Designing a nanobody against a STAS-like domain-containing protein

The target, a STAS-like domain-containing protein from Deinococcus: MMMSKVYSKMDFFTLKIAEFLGTEICISQSDGEKVFKEIYSRFQRNERVNLSFANVKFLISAFLNPSLGMLYKYYTPEYLNENLKLSEIAPSQMAMVKEVLRNAKEYYNDQQKAMRDLEDAEESI

The starting nanobody, numbered sequentially rather than by an antibody scheme: DVQLQASGGGSVQAGGSLRLSCVASQNILSIEVMGWYRQVPGSQRERVALIQDADTYYAGSVEGRFTISRDNAKNSIYLQMNNLKPEDSAVYYCRAYNSRSYWGQGTQVTVSS

The structures here are modelled, so read every effect on binding as a prediction and not a measurement.

1. Suppose Y57W is introduced into the starting binder, the first parent. What happens to its binding? It is predicted to weaken, and the change is dropped. Y57, in CDR2, rests against target I25 and F58, and tryptophan meets the same pair. The larger ring finds no new partner, though the contacts do not show why it does worse.

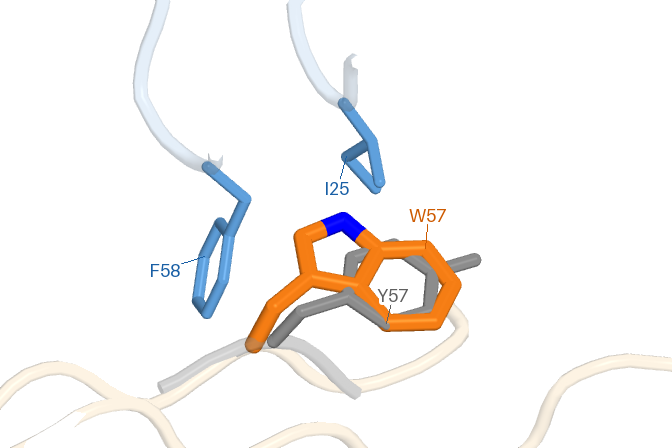
Y57W beside target I25 and F58, with the old side chain in gray, the new one in orange and target residues in blue. These views use one predicted model apiece and draw its polar contacts as dashes; a bond that most other predictions lack is treated as absent in the text.

2. How does L50F affect the binder's affinity for the target? Predicted affinity falls sharply, so the parent stays. L50, in CDR2, fits against a hydrophobic patch made of target I25, I27 and F58. With phenylalanine, the complex cannot be modelled reliably. The rigid ring may need more room than this parent offers.

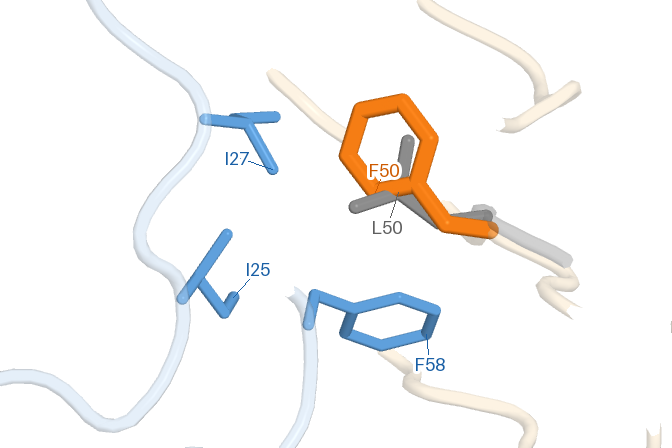
L50F with target I25, I27 and F58.

3. Are E32R, Y57D and S99V together likely to strengthen binding? No, they are predicted to weaken it greatly, and none is kept. In the parent, E32 of CDR1 lies against target I60, S61 and M96 and hydrogen-bonds to both the backbone and side chain of S61. Binder Y57 meets target I25 and F58, while S99 of CDR3 only grazes the target. The variant has no dependable binding arrangement. Losing the glutamate's bonds is a plausible cause, but this round cannot separate the changes.

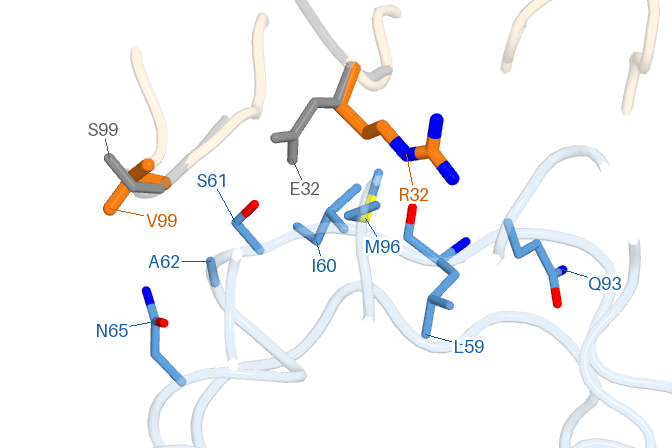
E32R and S99V overlaid on the parent's pose, near target I60, S61, A62, N65 and M96.

4. What happens to binding if S99D is introduced? It is predicted to improve, and this design becomes the parent. The serine brushes target S61, A62 and N65, and the aspartate brushes only S61 and A62. No new contact explains the gain, although a negative charge may suit this edge of the site.

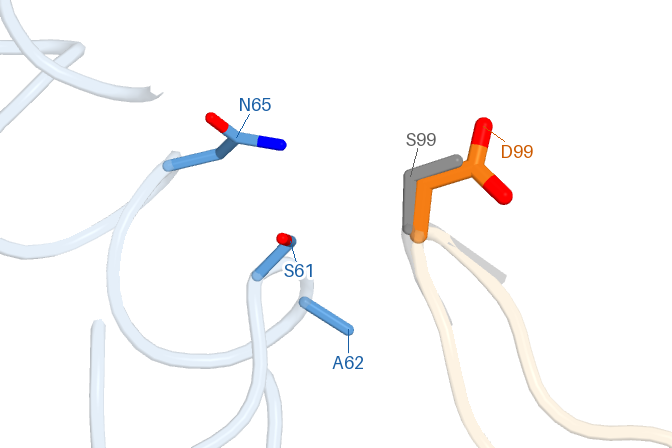
S99D beside target S61, A62 and N65.

5. What effect does Y57D alone have on affinity? There is no discernible effect on predicted affinity, so the parent is retained. Aspartate still sits against target I25 and F58, and binder T56 gains a backbone hydrogen bond to target K57. The aromatic ring appears dispensable, which suggests that Y57D was not the main trouble in round 3.

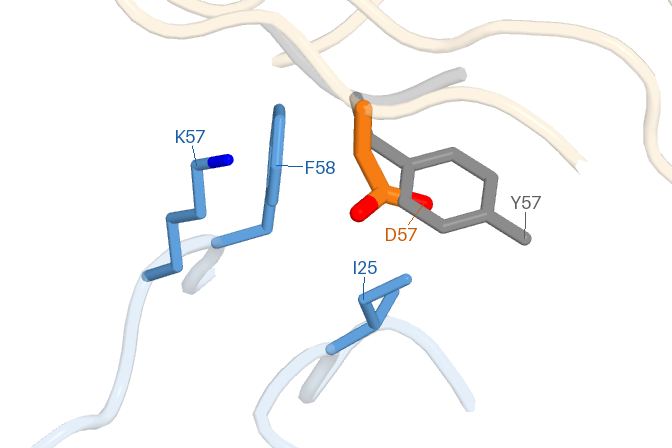
Y57D with target I25, K57 and F58.

6. Is Q52R likely to strengthen binding? No, a large loss is predicted, and Q52 stays. This CDR2 glutamine leans on target F58 and hydrogen-bonds to the backbone of target L59. With arginine, the binder's placement becomes uncertain. A bond to the backbone demands a particular reach and angle, which the longer, charged side chain may be unable to match.

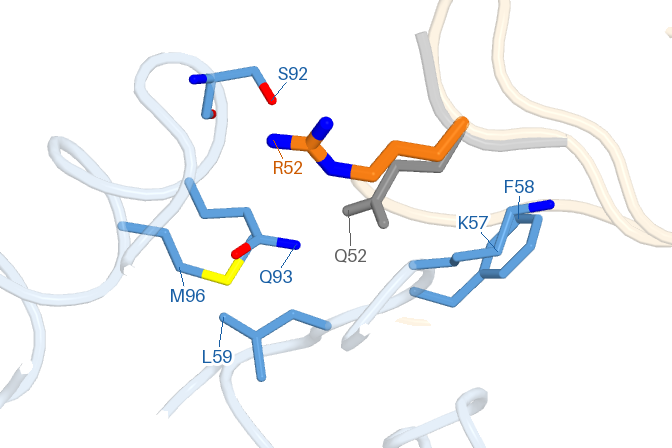
Q52R overlaid on the parent's pose, near target K57, F58, L59 and M96.

7. Suppose the binder carries L50I. How does its binding respond? It is expected to weaken, so leucine remains. Isoleucine keeps target I25 and F58 but loses I27. Elsewhere, binder D55 comes against target F58, binder V33 leaves it, and binder N98 loses its backbone hydrogen bond with target A62. Moving the side chain's branch closer to the backbone seems to shift the fit across the interface.

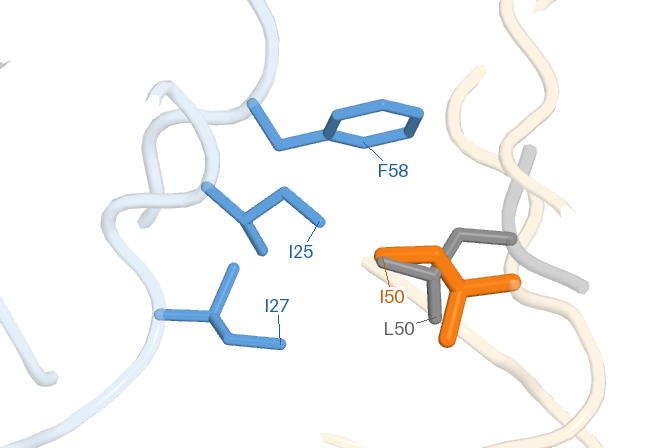
L50I with target I25, I27 and F58.

8. How do V33P, L50F and D99G together affect affinity? Computed affinity drops steeply, and all are discarded. In the parent, V33 of CDR1 contacts target F58 and I60, L50 covers the hydrophobic patch, and D99 skims target S61 and A62. The variant yields no trustworthy complex. L50F has already done badly alone, but proline's rigid backbone and the loss of the aspartate could also contribute.

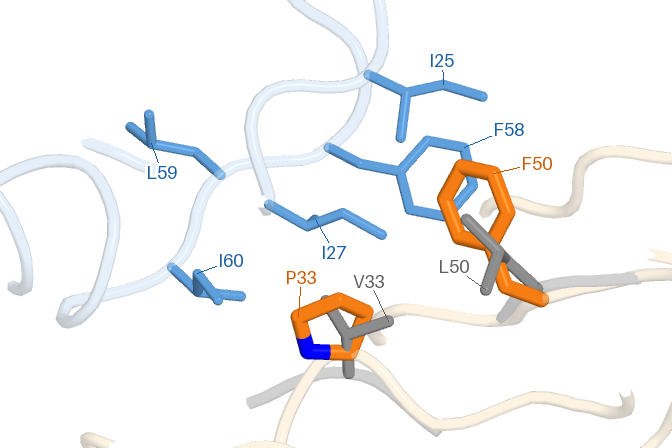
L50F and V33P overlaid on the parent's pose, with target I25, I27, F58, L59 and I60.

9. Is N98L likely to tighten binding? No, predicted binding is much weaker, and the parent stands. N98, in CDR3, forms a backbone-to-backbone hydrogen bond with target A62, whereas leucine only grazes target S61 and A62. Leucine has the same backbone atoms, so the asparagine side chain may help hold the loop in the shape that this bond requires.

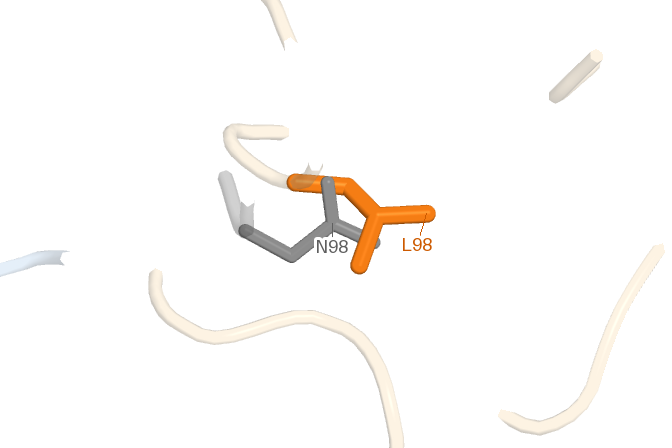
N98L, with no target residue close enough to be drawn.

10. What happens to binding with D55R? It is predicted to weaken greatly, so the change is rejected. D55, in CDR2, makes only glancing contact with target K57 and F58. Arginine presses against both and hydrogen-bonds to the K57 backbone, but binder E32 loses contact with target M96. That loss, or a positive charge placed beside the target's lysine, may outweigh the added contacts.

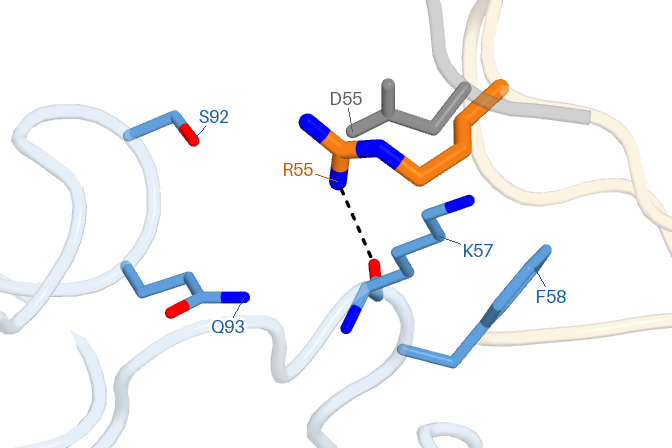
D55R with target K57, F58, S92 and Q93.

11. What do L50Y, I51V and Y57N together do to affinity? Predicted affinity decreases sharply, and the parent is unchanged. Binder L50 and Y57 share the hydrophobic patch around target F58, which binder I51 hardly reaches. The variant cannot be placed with confidence. A bulky ring at position 50 is a reasonable suspect after round 2, though none of these changes is tested alone.

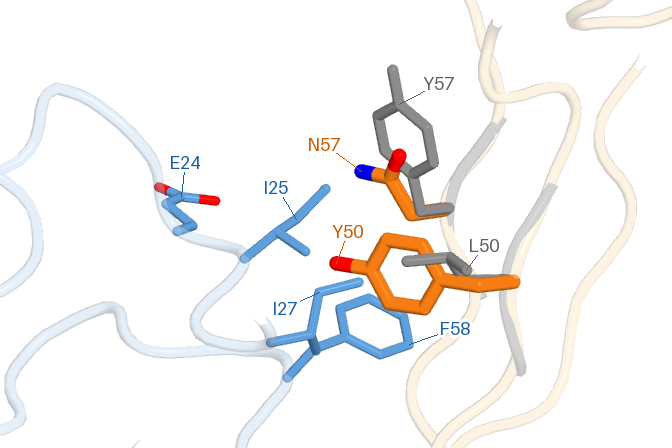
L50Y and Y57N overlaid on the parent's pose, near target E24, I25, I27 and F58.

12. Is V33A likely to strengthen binding? Yes, binding is predicted to improve, and V33A joins S99D in the new parent. Valine lies against target F58 and I60, while alanine only brushes I60. Meanwhile, binder D55 settles against target F58. The smaller side chain may let its neighbours fit better, but the D55 contact alone is a doubtful explanation, since it also appears in round 7.

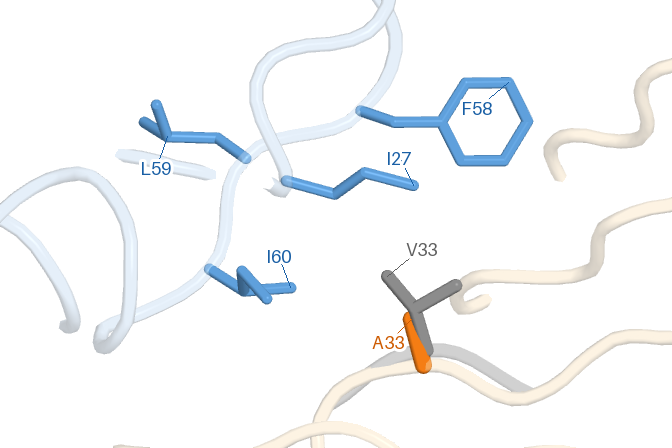
V33A with target I27, F58, L59 and I60.

13. Suppose D99K is introduced. What becomes of binding? It is expected to be far weaker, so D99 is kept. Both side chains lightly touch target S61, A62 and N65, but with lysine the backbone bond between binder N98 and target A62 disappears. Together with round 4, this suggests that negative charge suits the position and that a long, positive side chain disturbs the loop.

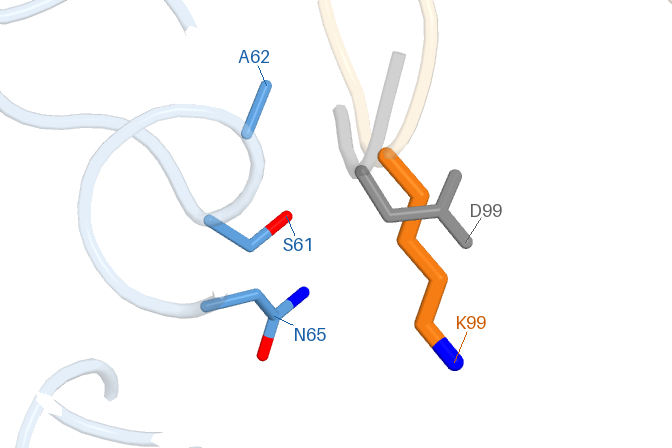
D99K beside target S61, A62 and N65.

14. How does T56R affect affinity? Predicted affinity is about the same, and the parent stays. In this parent, T56 of CDR2 makes a backbone hydrogen bond to target K57. Arginine lacks that bond and just skims target F58, so the bond seems to contribute little here.

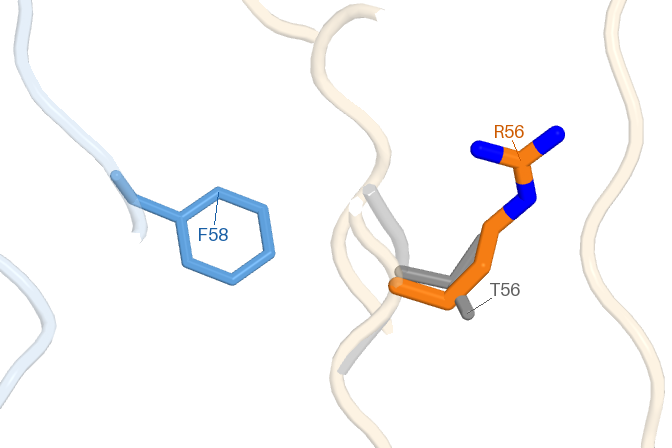
T56R near target F58.

15. Is L50F likely to strengthen binding now that the parent carries A33 and D99? No, it is predicted to weaken it and is dropped, though the setback is smaller than in round 2. This time phenylalanine has a defined place against target I27 and F58, but it loses leucine's contact with target I25. The smaller binder residue at position 33 may leave more room for the ring.

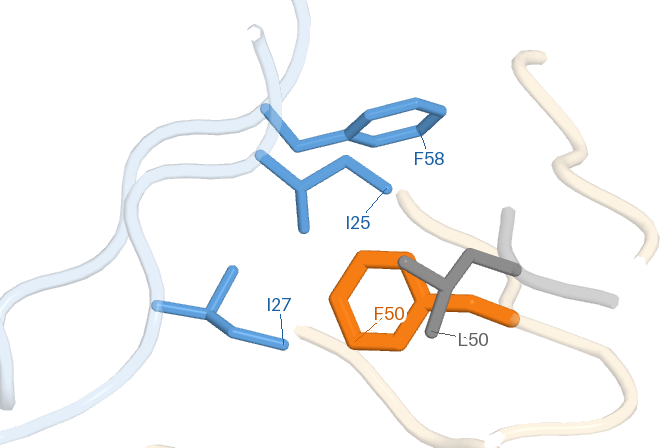
L50F with target I25, I27 and F58.

16. What happens to binding if the binder takes Q52F? It is predicted to weaken severely, and glutamine is retained. No reliable complex emerges. Phenylalanine could in principle stack on target F58, but its side chain cannot replace the hydrogen bond to the backbone of target L59. Since arginine also does badly, the position seems to need both modest size and a well-placed polar group.

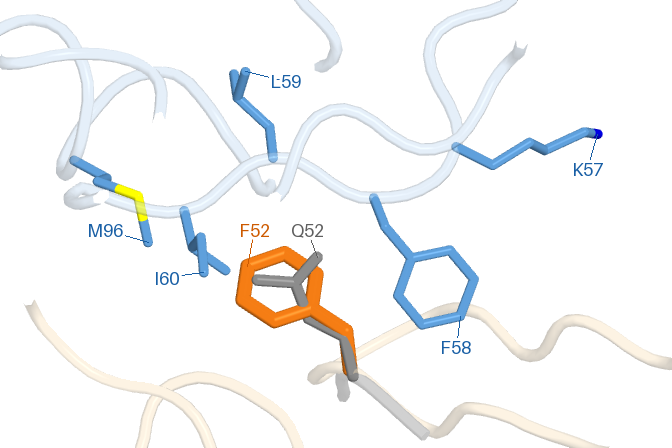
Q52F overlaid on the parent's pose, near target K57, F58, L59, I60 and M96.

17. What is the combined effect of T56R, Y57D and Y97L on affinity? Predicted affinity increases, and all three pass into the new parent. Binder R56 keeps the backbone bond to target K57, and binder D57 still meets target I25 and F58. In CDR3, Y97 contacts target I27 and I60, while leucine contacts only I60. T56R and Y57D are each roughly neutral in earlier rounds, which points toward Y97L, but it is never tried alone and the gain may depend on the combination.

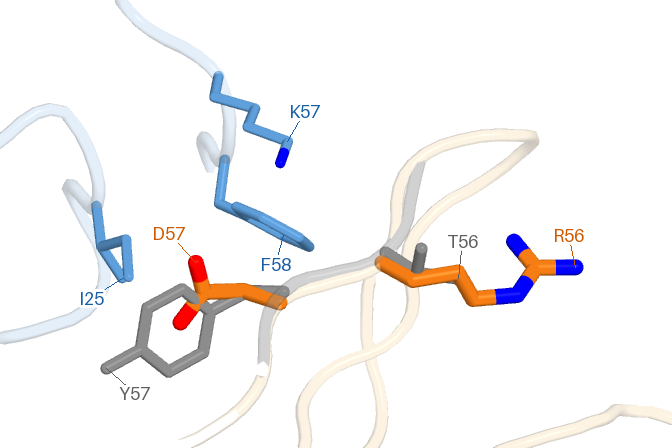
Y57D and T56R with target I25, K57 and F58.

18. Is E32V likely to improve binding? No, modelled binding is far weaker, so E32 stays. Glutamate lies against target I60, S61 and M96 and hydrogen-bonds to S61, whereas valine makes no lasting contact with the target. Binder L97 picks up target I27, but this apparently cannot make up for a side chain that is shorter and unable to form those bonds.

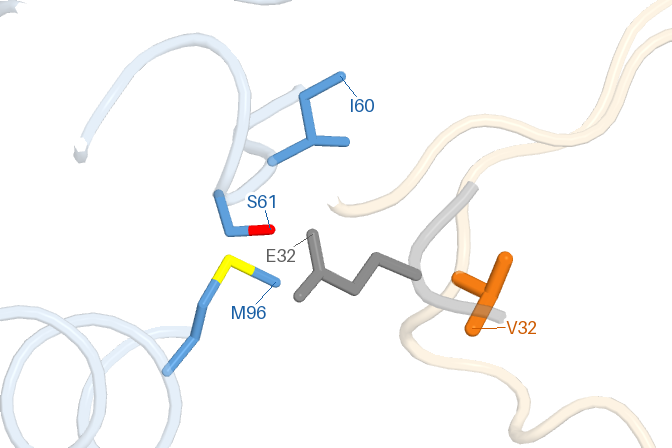
E32V with target I60, S61 and M96.

The best design comes from round 17 and carries V33A, T56R, Y57D, Y97L and S99D. It is predicted to bind far better than the starting nanobody, and its interface is modelled with confidence.

Its sequence: DVQLQASGGGSVQAGGSLRLSCVASQNILSIEAMGWYRQVPGSQRERVALIQDADRDYAGSVEGRFTISRDNAKNSIYLQMNNLKPEDSAVYYCRALNDRSYWGQGTQVTVSS

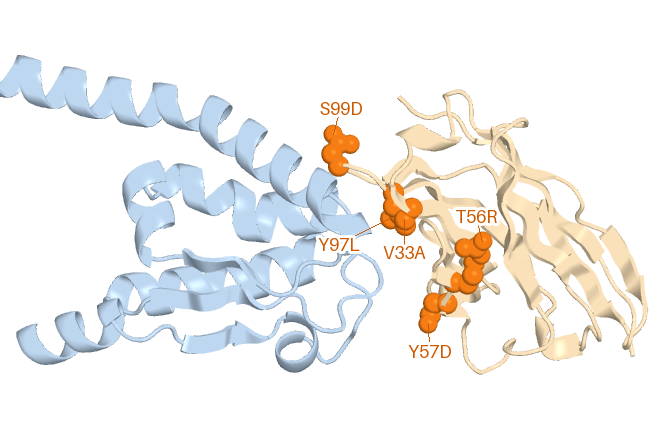
The final complex, with the target in pale blue, the binder in pale orange and side chains that differ from the start as orange spheres.

The predictions favor a binder that covers the target's hydrophobic loop residues I25, I27, F58 and I60 while hydrogen-bonding to the nearby backbone. The main polar anchors appear to be binder E32 with target S61, binder Q52 with target L59, and the backbone of binder N98 with target A62. Leucine is the best residue tried at binder position 50, where it finally rests on target I27 and F58. The binder's framework R47 also meets target I25 and I27 in the final model, though its contribution is untested.

Around these binder positions, the predictions favor a small alanine at 33 and aspartate at 55 and 99. Position 56 accepts threonine or arginine, 57 accepts tyrosine or aspartate, and leucine at 97 does well alongside R56 and D57. They disfavor replacing the polar anchors, putting an aromatic ring or isoleucine at 50, enlarging 57 to tryptophan, and placing a positive charge at 55 or 99.